# Fitting a minibinder to the strands and loops of a sensor kinase

How does a helical protein grip a surface that mixes small hydrophobic side chains, bare loop backbone and acidic residues? Hydrophobic groups need a matching shape, while polar groups need partners to make up for the water they lose. That is the problem posed by this site on a putative two-component sensor histidine kinase from Actinomycetes.

The target sequence, which may be a single domain: MSAPAPNVVLLGGPMPLADQCTRYVDDTESTLKLLVGNAYEHFQPTGEFTEHQGRHLRVFQWIRRTYIAE

The starting design, an 86-residue minibinder: SLAEELKEAMAEFFRKNPELRKLGDKFTGEMGLDMLKIIRENPGDAEAAERKFKERMEGLVKKHPEFKKHAPLFRVMFYNFVRARQ

Here is the predicted structure of the unmutated complex.
Amino acid sequence: MSAPAPNVVLLGGPMPLADQCTRYVDDTESTLKLLVGNAYEHFQPTGEFTEHQGRHLRVFQWIRRTYIAE
Amino acid sequence: SLAEELKEAMAEFFRKNPELRKLGDKFTGEMGLDMLKIIRENPGDAEAAERKFKERMEGLVKKHPEFKKHAPLFRVMFYNFVRARQ
């Protein structure tokens, strides 16, 4: 089964997301949490969109990192 | 070198985003030296570099509105390039 087409683009944060800066999320109106190592990277939806490969992607902006089990 | 690395990153960006290739020459001509200057003036501070790049992209969009709907992708490319070098 192939992954659904991306609907968001991720901007910012303490690490480069290069090949993973576009992705599909179910809820483009809520903060996205990505687990990377022992931390969650939090991305917040913005009102900005961009066009990518004929699709409109919502821009998500990195806002903070939170650590697990601290 | 920084200039060579940025050129390679831009080439990869346009390979992955062929719909943007028609904008490539104009983007490079308008923004190429600015990107190098921004990176050199903000060593180790990807957030400051991105804030400055965002300002320059807003100026580009005013001059050339065809960039408006693609500006966030150019910002992502620039940020990821700067961040990867830190």

All the structures and binding effects described here are computed, and none is measured. The binder meets the target mainly through its fourth helix. Each mutant is made from the best design so far and compared with it, and its replacements are kept only if it ranks better.

## 1. Leucine 73 to methionine

Changing the binder's leucine 73 to methionine makes predicted binding stronger, and Met73 is kept. Both side chains rest against the target's Thr50 and His52, though the binder's Val76 now loses touch with the target's Val9 and Leu11. The contacts do not explain the gain, but unbranched methionine may settle more easily onto this strand.

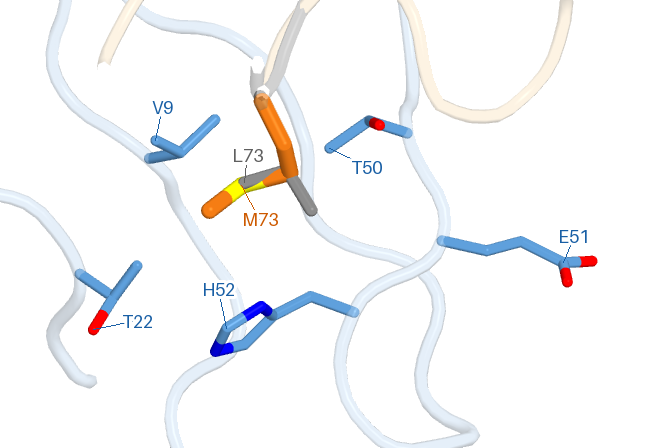
Leucine 73 (gray) to methionine (orange), with target residues including Thr50 and His52 in blue. These views use one predicted model apiece and draw its polar contacts as dashes; the text counts only contacts that most of the models share.

## 2. Proline 72 to alanine

With proline 72 changed to alanine, the binder comes out behind in the prediction. The proline ring, in the fourth helix, nestles against the target's Glu48, Thr50 and Val59. Alanine reaches only Thr50, so it probably leaves this patch underfilled.

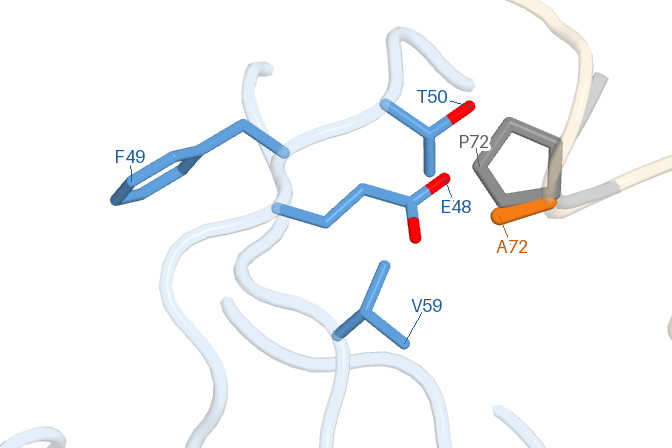
Proline 72 to alanine, beside the target's Glu48, Thr50 and Val59.

## 3. Proline 72 to histidine, arginine 83 to tryptophan

This mutant takes proline 72 to histidine and arginine 83 to tryptophan, and it ranks far worse. No reliable bound structure emerges. It gives up both the proline ring and the arginine that hydrogen-bonds to the target's Gly13 backbone and lies along Pro14, Met15 and Pro16. Either loss could be responsible.

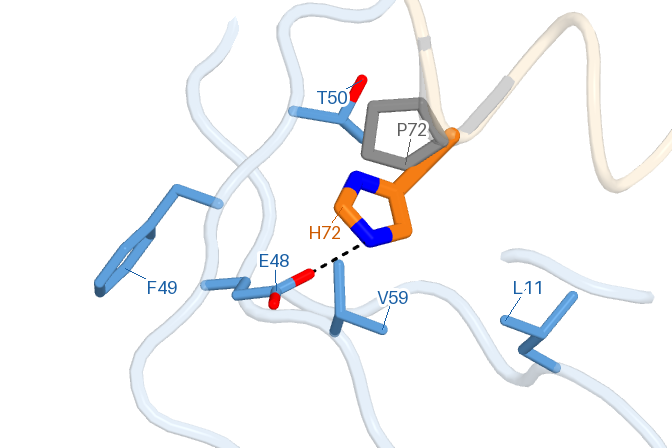
Proline 72 to histidine, near the target's Glu48, Thr50 and Val59.

## 4. Replacements at 16, 73 and 84

Lysine 16 goes to arginine, methionine 73 to arginine and alanine 84 to threonine, and computed binding drops steeply. The model cannot place the binder with confidence. Previously, Lys16 in the first helix pairs with the target's Asp19, Met73 covers its Thr50 and His52, and Ala84 touches its Pro16. Burying a charge at 73 is one possible cost.

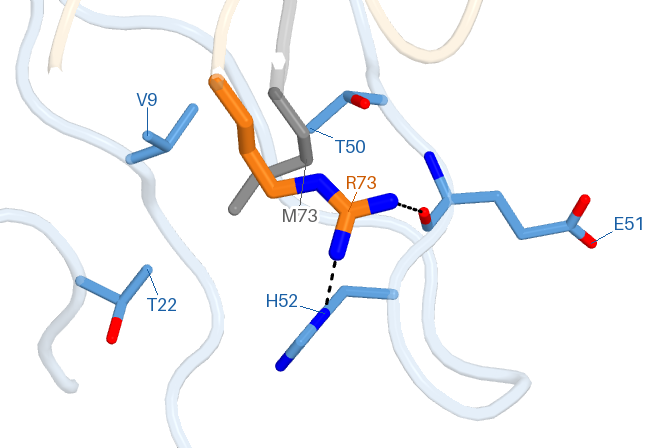
Methionine 73 to arginine, with the target's Thr50, Glu51 and His52.

## 5. Replacements at 70, 75 and 80

Changing histidine 70 to asparagine, arginine 75 to glycine and asparagine 80 to aspartate leaves the design far less likely to bind, by the model, and its placement uncertain. His70 and Asn80 only graze the target, but Arg75 forms a salt bridge with the target's Glu48. Glycine cannot make that bridge and may loosen the helix, though the other replacements could also contribute.

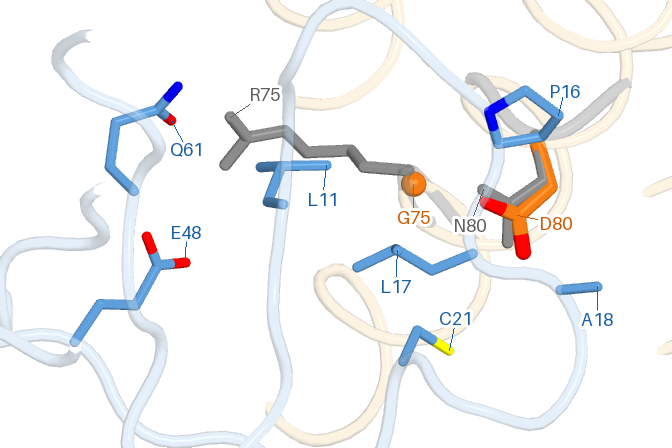
Asparagine 80 to aspartate and arginine 75 to glycine, overlaid on the earlier design's pose near the target's Ala18 and Glu48.

## 6. Histidine 70 to tyrosine, arginine 75 to glutamate

Histidine 70 to tyrosine, paired with arginine 75 to glutamate, gives much weaker predicted binding and no dependable complex. Glutamate would face the target's Glu48 with a like charge where arginine offers an opposite one. Repulsion is a plausible cause, but the bulkier tyrosine cannot be excluded.

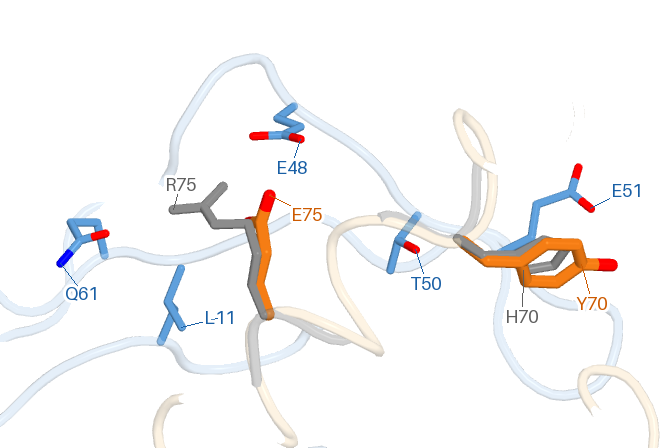
Arginine 75 to glutamate and histidine 70 to tyrosine, overlaid on the earlier design's pose beside the target's Glu48, Thr50 and Glu51.

## 7. Proline 72 to arginine

On its own, proline 72 to arginine puts the binder far behind in the prediction. The target's nearby Glu48 might seem a natural partner, yet the model finds no convincing way to dock this mutant. The space against the target's Thr50 and Val59 apparently suits a compact ring better than a long, charged chain.

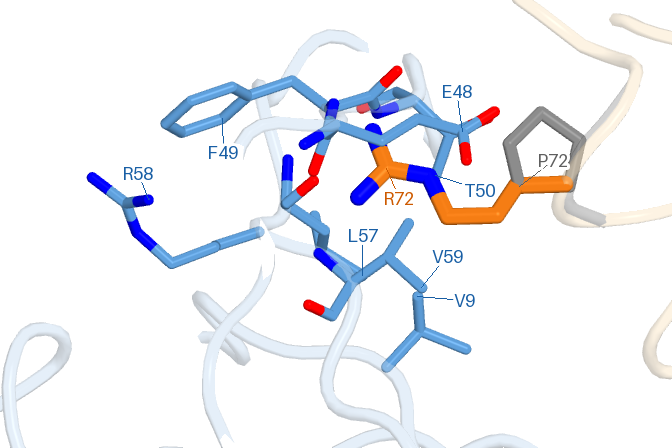
Proline 72 to arginine, overlaid on the earlier design's pose among the target's Glu48, Thr50 and Val59.

## 8. Replacements at 50, 76 and 80

When the binder's glutamate 50 goes to glutamine, valine 76 to leucine and asparagine 80 to methionine, computed binding goes up. All three are carried forward.

Val76 touches the target's Cys21, and the longer leucine reaches Leu11 as well. Met80 presses against the target's Ala18, which asparagine only brushes, while Gln50 in the third helix has no lasting contact. Added hydrophobic contact probably outweighs the loss of the binder's Lys16 salt bridge and of Arg83's contact with the target's Met15, though no single replacement can be credited.

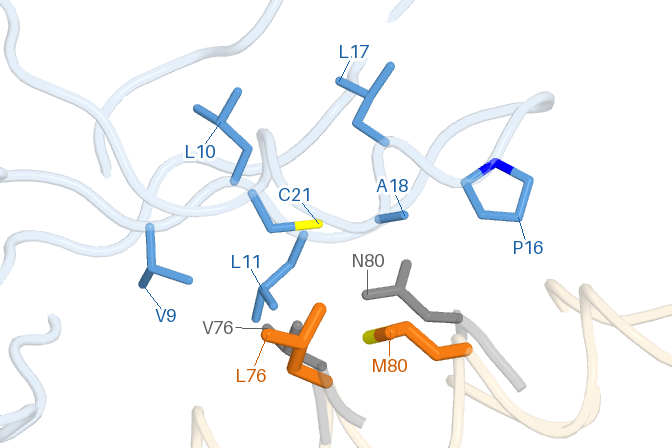
Valine 76 to leucine and asparagine 80 to methionine, with the target's Leu11, Ala18 and Cys21.

## 9. Tyrosine 79 to tryptophan

Taking tyrosine 79 to tryptophan ranks better, making this the best design so far. Both residues lie on the target's Gly12 and hydrogen-bond to the Gly13 backbone, but tryptophan also spreads over Gly13. Glycines leave the backbone exposed, which likely suits a broad, flat ring.

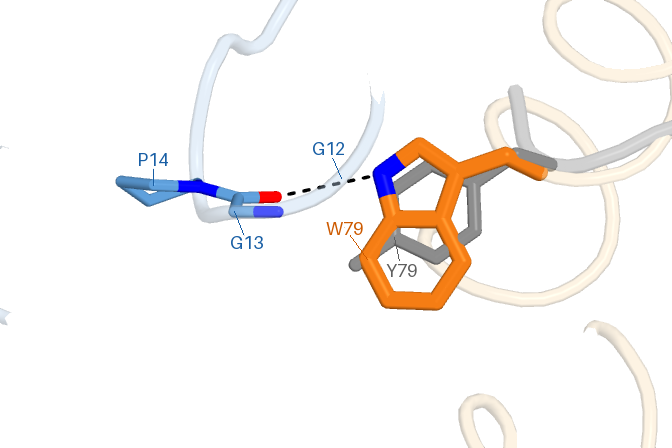
Tyrosine 79 to tryptophan, beside the target's Gly12, Gly13 and Pro14.

## 10. Replacements at 69, 72 and 83

Here lysine 69 goes to asparagine, proline 72 to lysine and arginine 83 to phenylalanine. Predicted binding is far weaker, with no trustworthy bound arrangement. Asparagine cannot reproduce Lys69's salt bridge with the target's Glu51, nor can phenylalanine supply Arg83's hydrogen bond to the target's Pro14 backbone. Losing Pro72, already costly alone, probably adds to the damage.

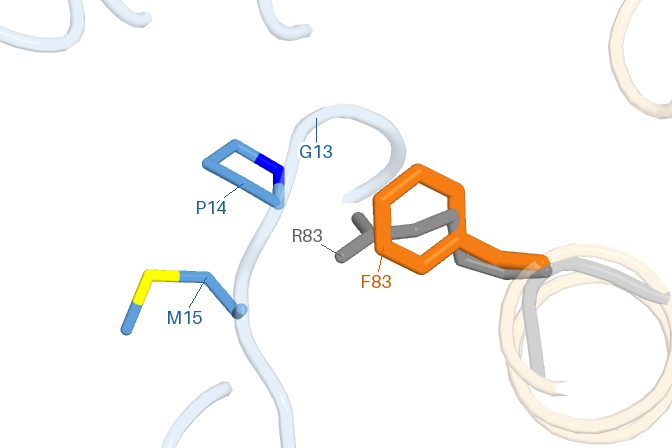
Arginine 83 to phenylalanine, overlaid on the earlier design's pose by the target's Gly13, Pro14 and Met15.

## 11. Histidine 70 to arginine, methionine 80 to tyrosine

Histidine 70 to arginine together with methionine 80 to tyrosine sends computed binding down. Arg70 hydrogen-bonds to the target's Glu51 backbone, where histidine makes only glancing contact. Methionine lies on the target's Pro16, Leu17 and Ala18; tyrosine trades Pro16 for Met15 and Cys21 and hydrogen-bonds to the Met15 backbone. These added contacts do not explain the decline, although the rigid ring may fit awkwardly.

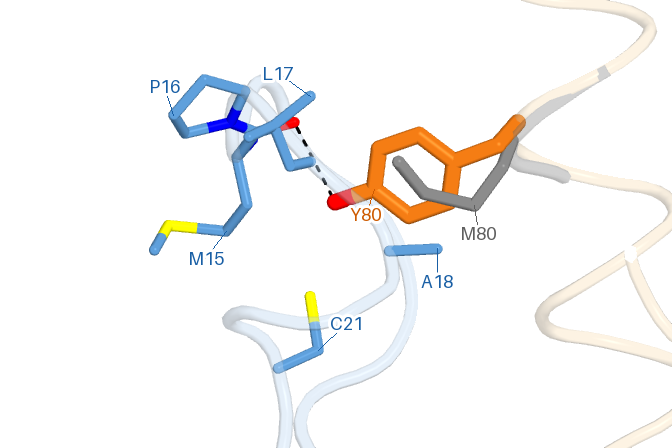
Methionine 80 to tyrosine, with the target's Met15, Pro16, Ala18 and Cys21.

## 12. Arginine 21 to alanine, methionine 80 to leucine

With its arginine 21 changed to alanine and methionine 80 to leucine, the binder comes out ahead in the prediction, and both replacements stay. Position 21, in the second helix, has no stable target contact either way. Leu80 holds the target's Pro16 and Ala18 but releases Leu17. Meanwhile, the binder's Trp79 covers less of the glycine loop, and its Arg83 sits near the target's like-charged Arg65. Nothing in these contacts accounts for the gain, though both new residues generally favor helices.

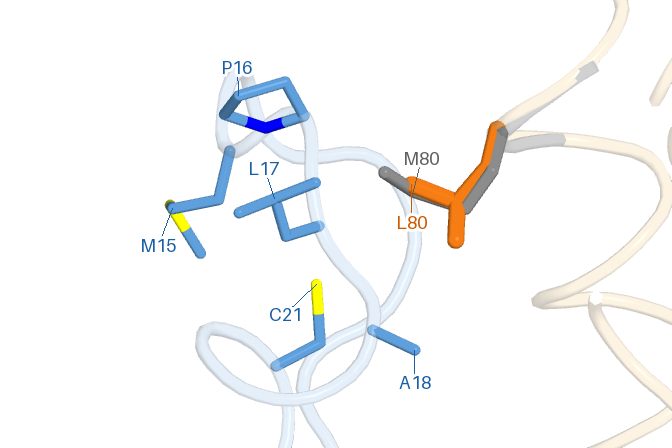
Methionine 80 to leucine, near the target's Pro16, Leu17 and Ala18.

## 13. Leucine 76 to methionine, arginine 83 to lysine

The mutant combining leucine 76 to methionine with arginine 83 to lysine ranks far worse. Met76 retains the target's Leu11 and Cys21 and adds Val9 and Ala18. Lys83 merely skims the target's Gly13, without arginine's close approach to Arg65. Neither change looks harmful from its contacts, so the cause is unclear.

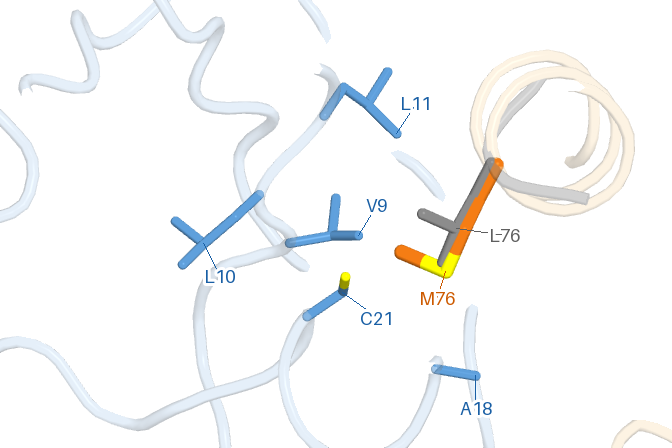
Leucine 76 to methionine, among the target's Val9, Leu11, Ala18 and Cys21.

## 14. Replacements at 13, 75 and 80

Phenylalanine 13 to methionine, arginine 75 to glutamate and leucine 80 to asparagine together make binding much less likely, by the model, which settles on no clear complex. The binder's Phe13, in the first helix, and Leu80 both touch the target's Ala18 beforehand. Disturbing that hydrophobic patch while reversing the charge opposite the target's Glu48 may weaken separate parts of the interface at once.

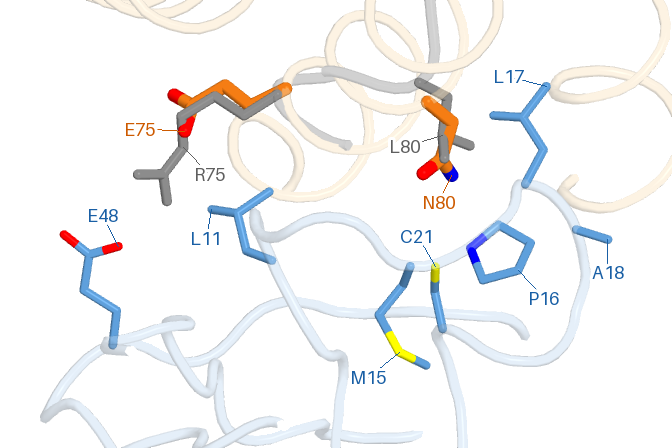
Leucine 80 to asparagine and arginine 75 to glutamate, with the target's Pro16, Ala18 and Glu48.

## 15. Leucine 76 to tyrosine, leucine 80 to valine

After leucine 76 goes to tyrosine and leucine 80 to valine, computed binding falls sharply. Tyr76 keeps the target's Leu11 and Cys21 and hydrogen-bonds to the Ala18 backbone. The shorter Val80, however, loses steady contact, and the binder's Phe13 leaves the target's Ala18. Crowding at 76, a gap at 80, or both could be to blame.

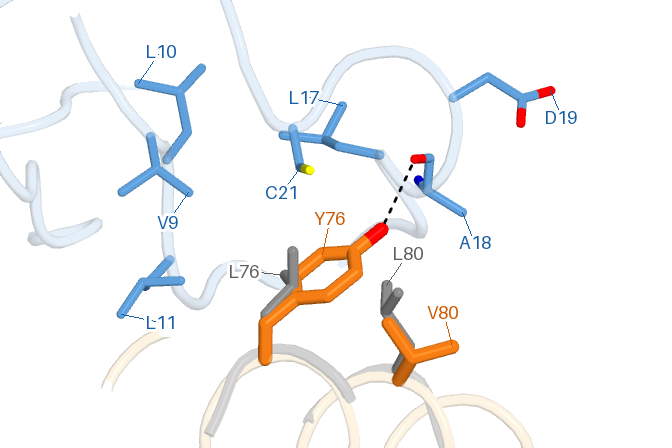
Leucine 76 to tyrosine and leucine 80 to valine, beside the target's Leu11, Ala18 and Cys21.

## 16. Tryptophan 79 to asparagine

Changing tryptophan 79 to asparagine greatly weakens predicted binding. Asparagine scarcely reaches the target's Leu11 and Gly12, and the hydrogen bond to the Gly13 backbone disappears. A polar group alone seems insufficient without a ring to position it and cover the loop.

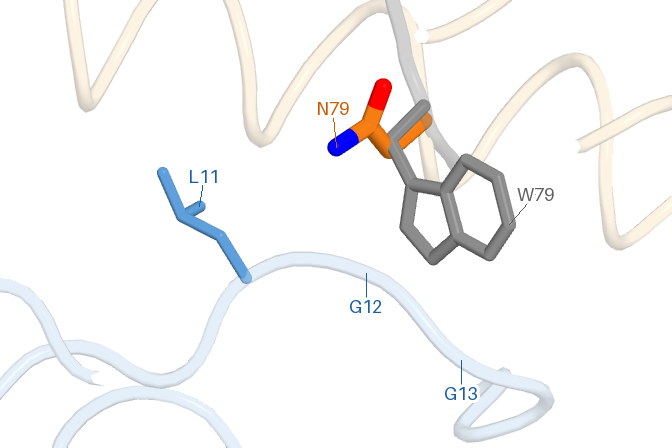
Tryptophan 79 to asparagine, near the target's Leu11, Gly12 and Gly13.

## 17. Leucine 80 to phenylalanine

The single replacement of leucine 80 to phenylalanine comes out far behind in the prediction. The ring meets the target's Met15, Leu17, Ala18 and Cys21 but, like tyrosine earlier, misses Pro16. The binder's Phe13 also loses its contact with the target's Ala18. An aromatic ring may be too bulky to seat well here.

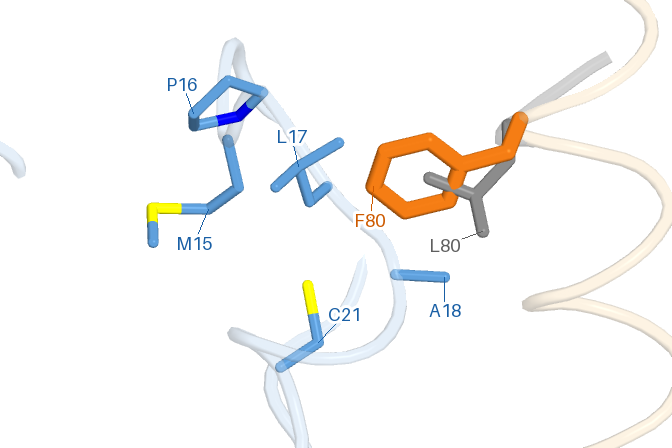
Leucine 80 to phenylalanine, with the target's Met15, Pro16, Leu17 and Ala18.

## 18. Proline 72 to asparagine

With proline 72 changed to asparagine, the design ranks much worse. Asn72 still touches the target's Thr50 and Val59 and hydrogen-bonds to the Phe49 backbone, but no longer rests on Glu48, which gains a salt bridge to the binder's Lys54. The new bonds may not repay the cost of stripping water from an amide and losing proline's rigidity.

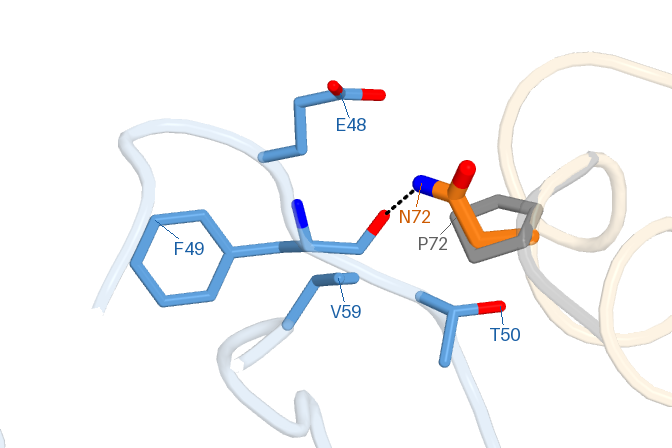
Proline 72 to asparagine, beside the target's Glu48, Phe49, Thr50 and Val59.

## What this target wants from a binder

The best design overall is mutant 12, which ranks far better than the start. It carries Ala21, Gln50, Met73, Leu76, Trp79 and Leu80.

Its sequence: SLAEELKEAMAEFFRKNPELAKLGDKFTGEMGLDMLKIIRENPGDAEAAQRKFKERMEGLVKKHPEFKKHAPMFRLMFWLFVRARQ

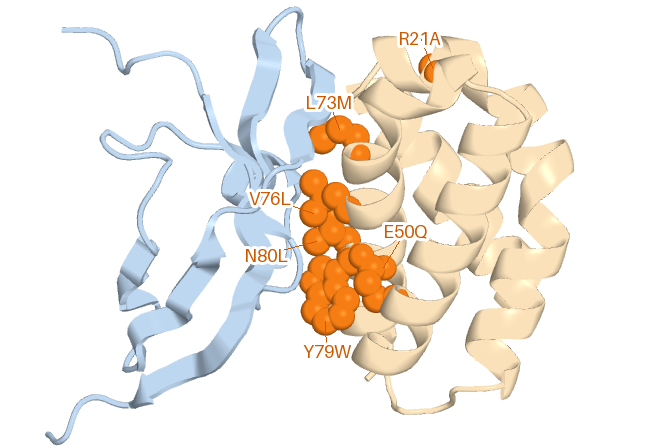
The final complex, with the target pale blue, the binder pale orange and side chains that differ from the start as orange spheres.

The predictions favor a fourth helix with closely fitted hydrophobic residues and positive charges facing the target's glutamates. Along the strands, the binder's Lys69 pairs with the target's Glu51 through both backbone and side chain, and Arg75 bridges to the target's Glu48, although neither is replaced in isolation. Between them, compact Pro72 outranks every alternative tried, and flexible methionine is preferred to leucine at 73.

Farther along the binder, the model favors a broad aromatic ring with a hydrogen-bond donor at 79, over the target's Gly12 and Gly13. Medium-sized aliphatic residues appear to suit 76 and 80: Leu76 meets the target's Leu11 and Cys21, and Leu80 its Pro16 and Ala18, with support from the binder's Phe13. The role of the binder's Arg83 is unresolved, since it ends up near a like charge, yet every mutant that replaces it, always alongside other changes, ranks far worse.

The predictions argue against replacing Pro72, putting a small polar residue at 79 or an aromatic ring at 80 and, less certainly, removing the positive charge at 75. At this site, extra contacts and hydrogen bonds alone are a poor guide to stronger predicted binding.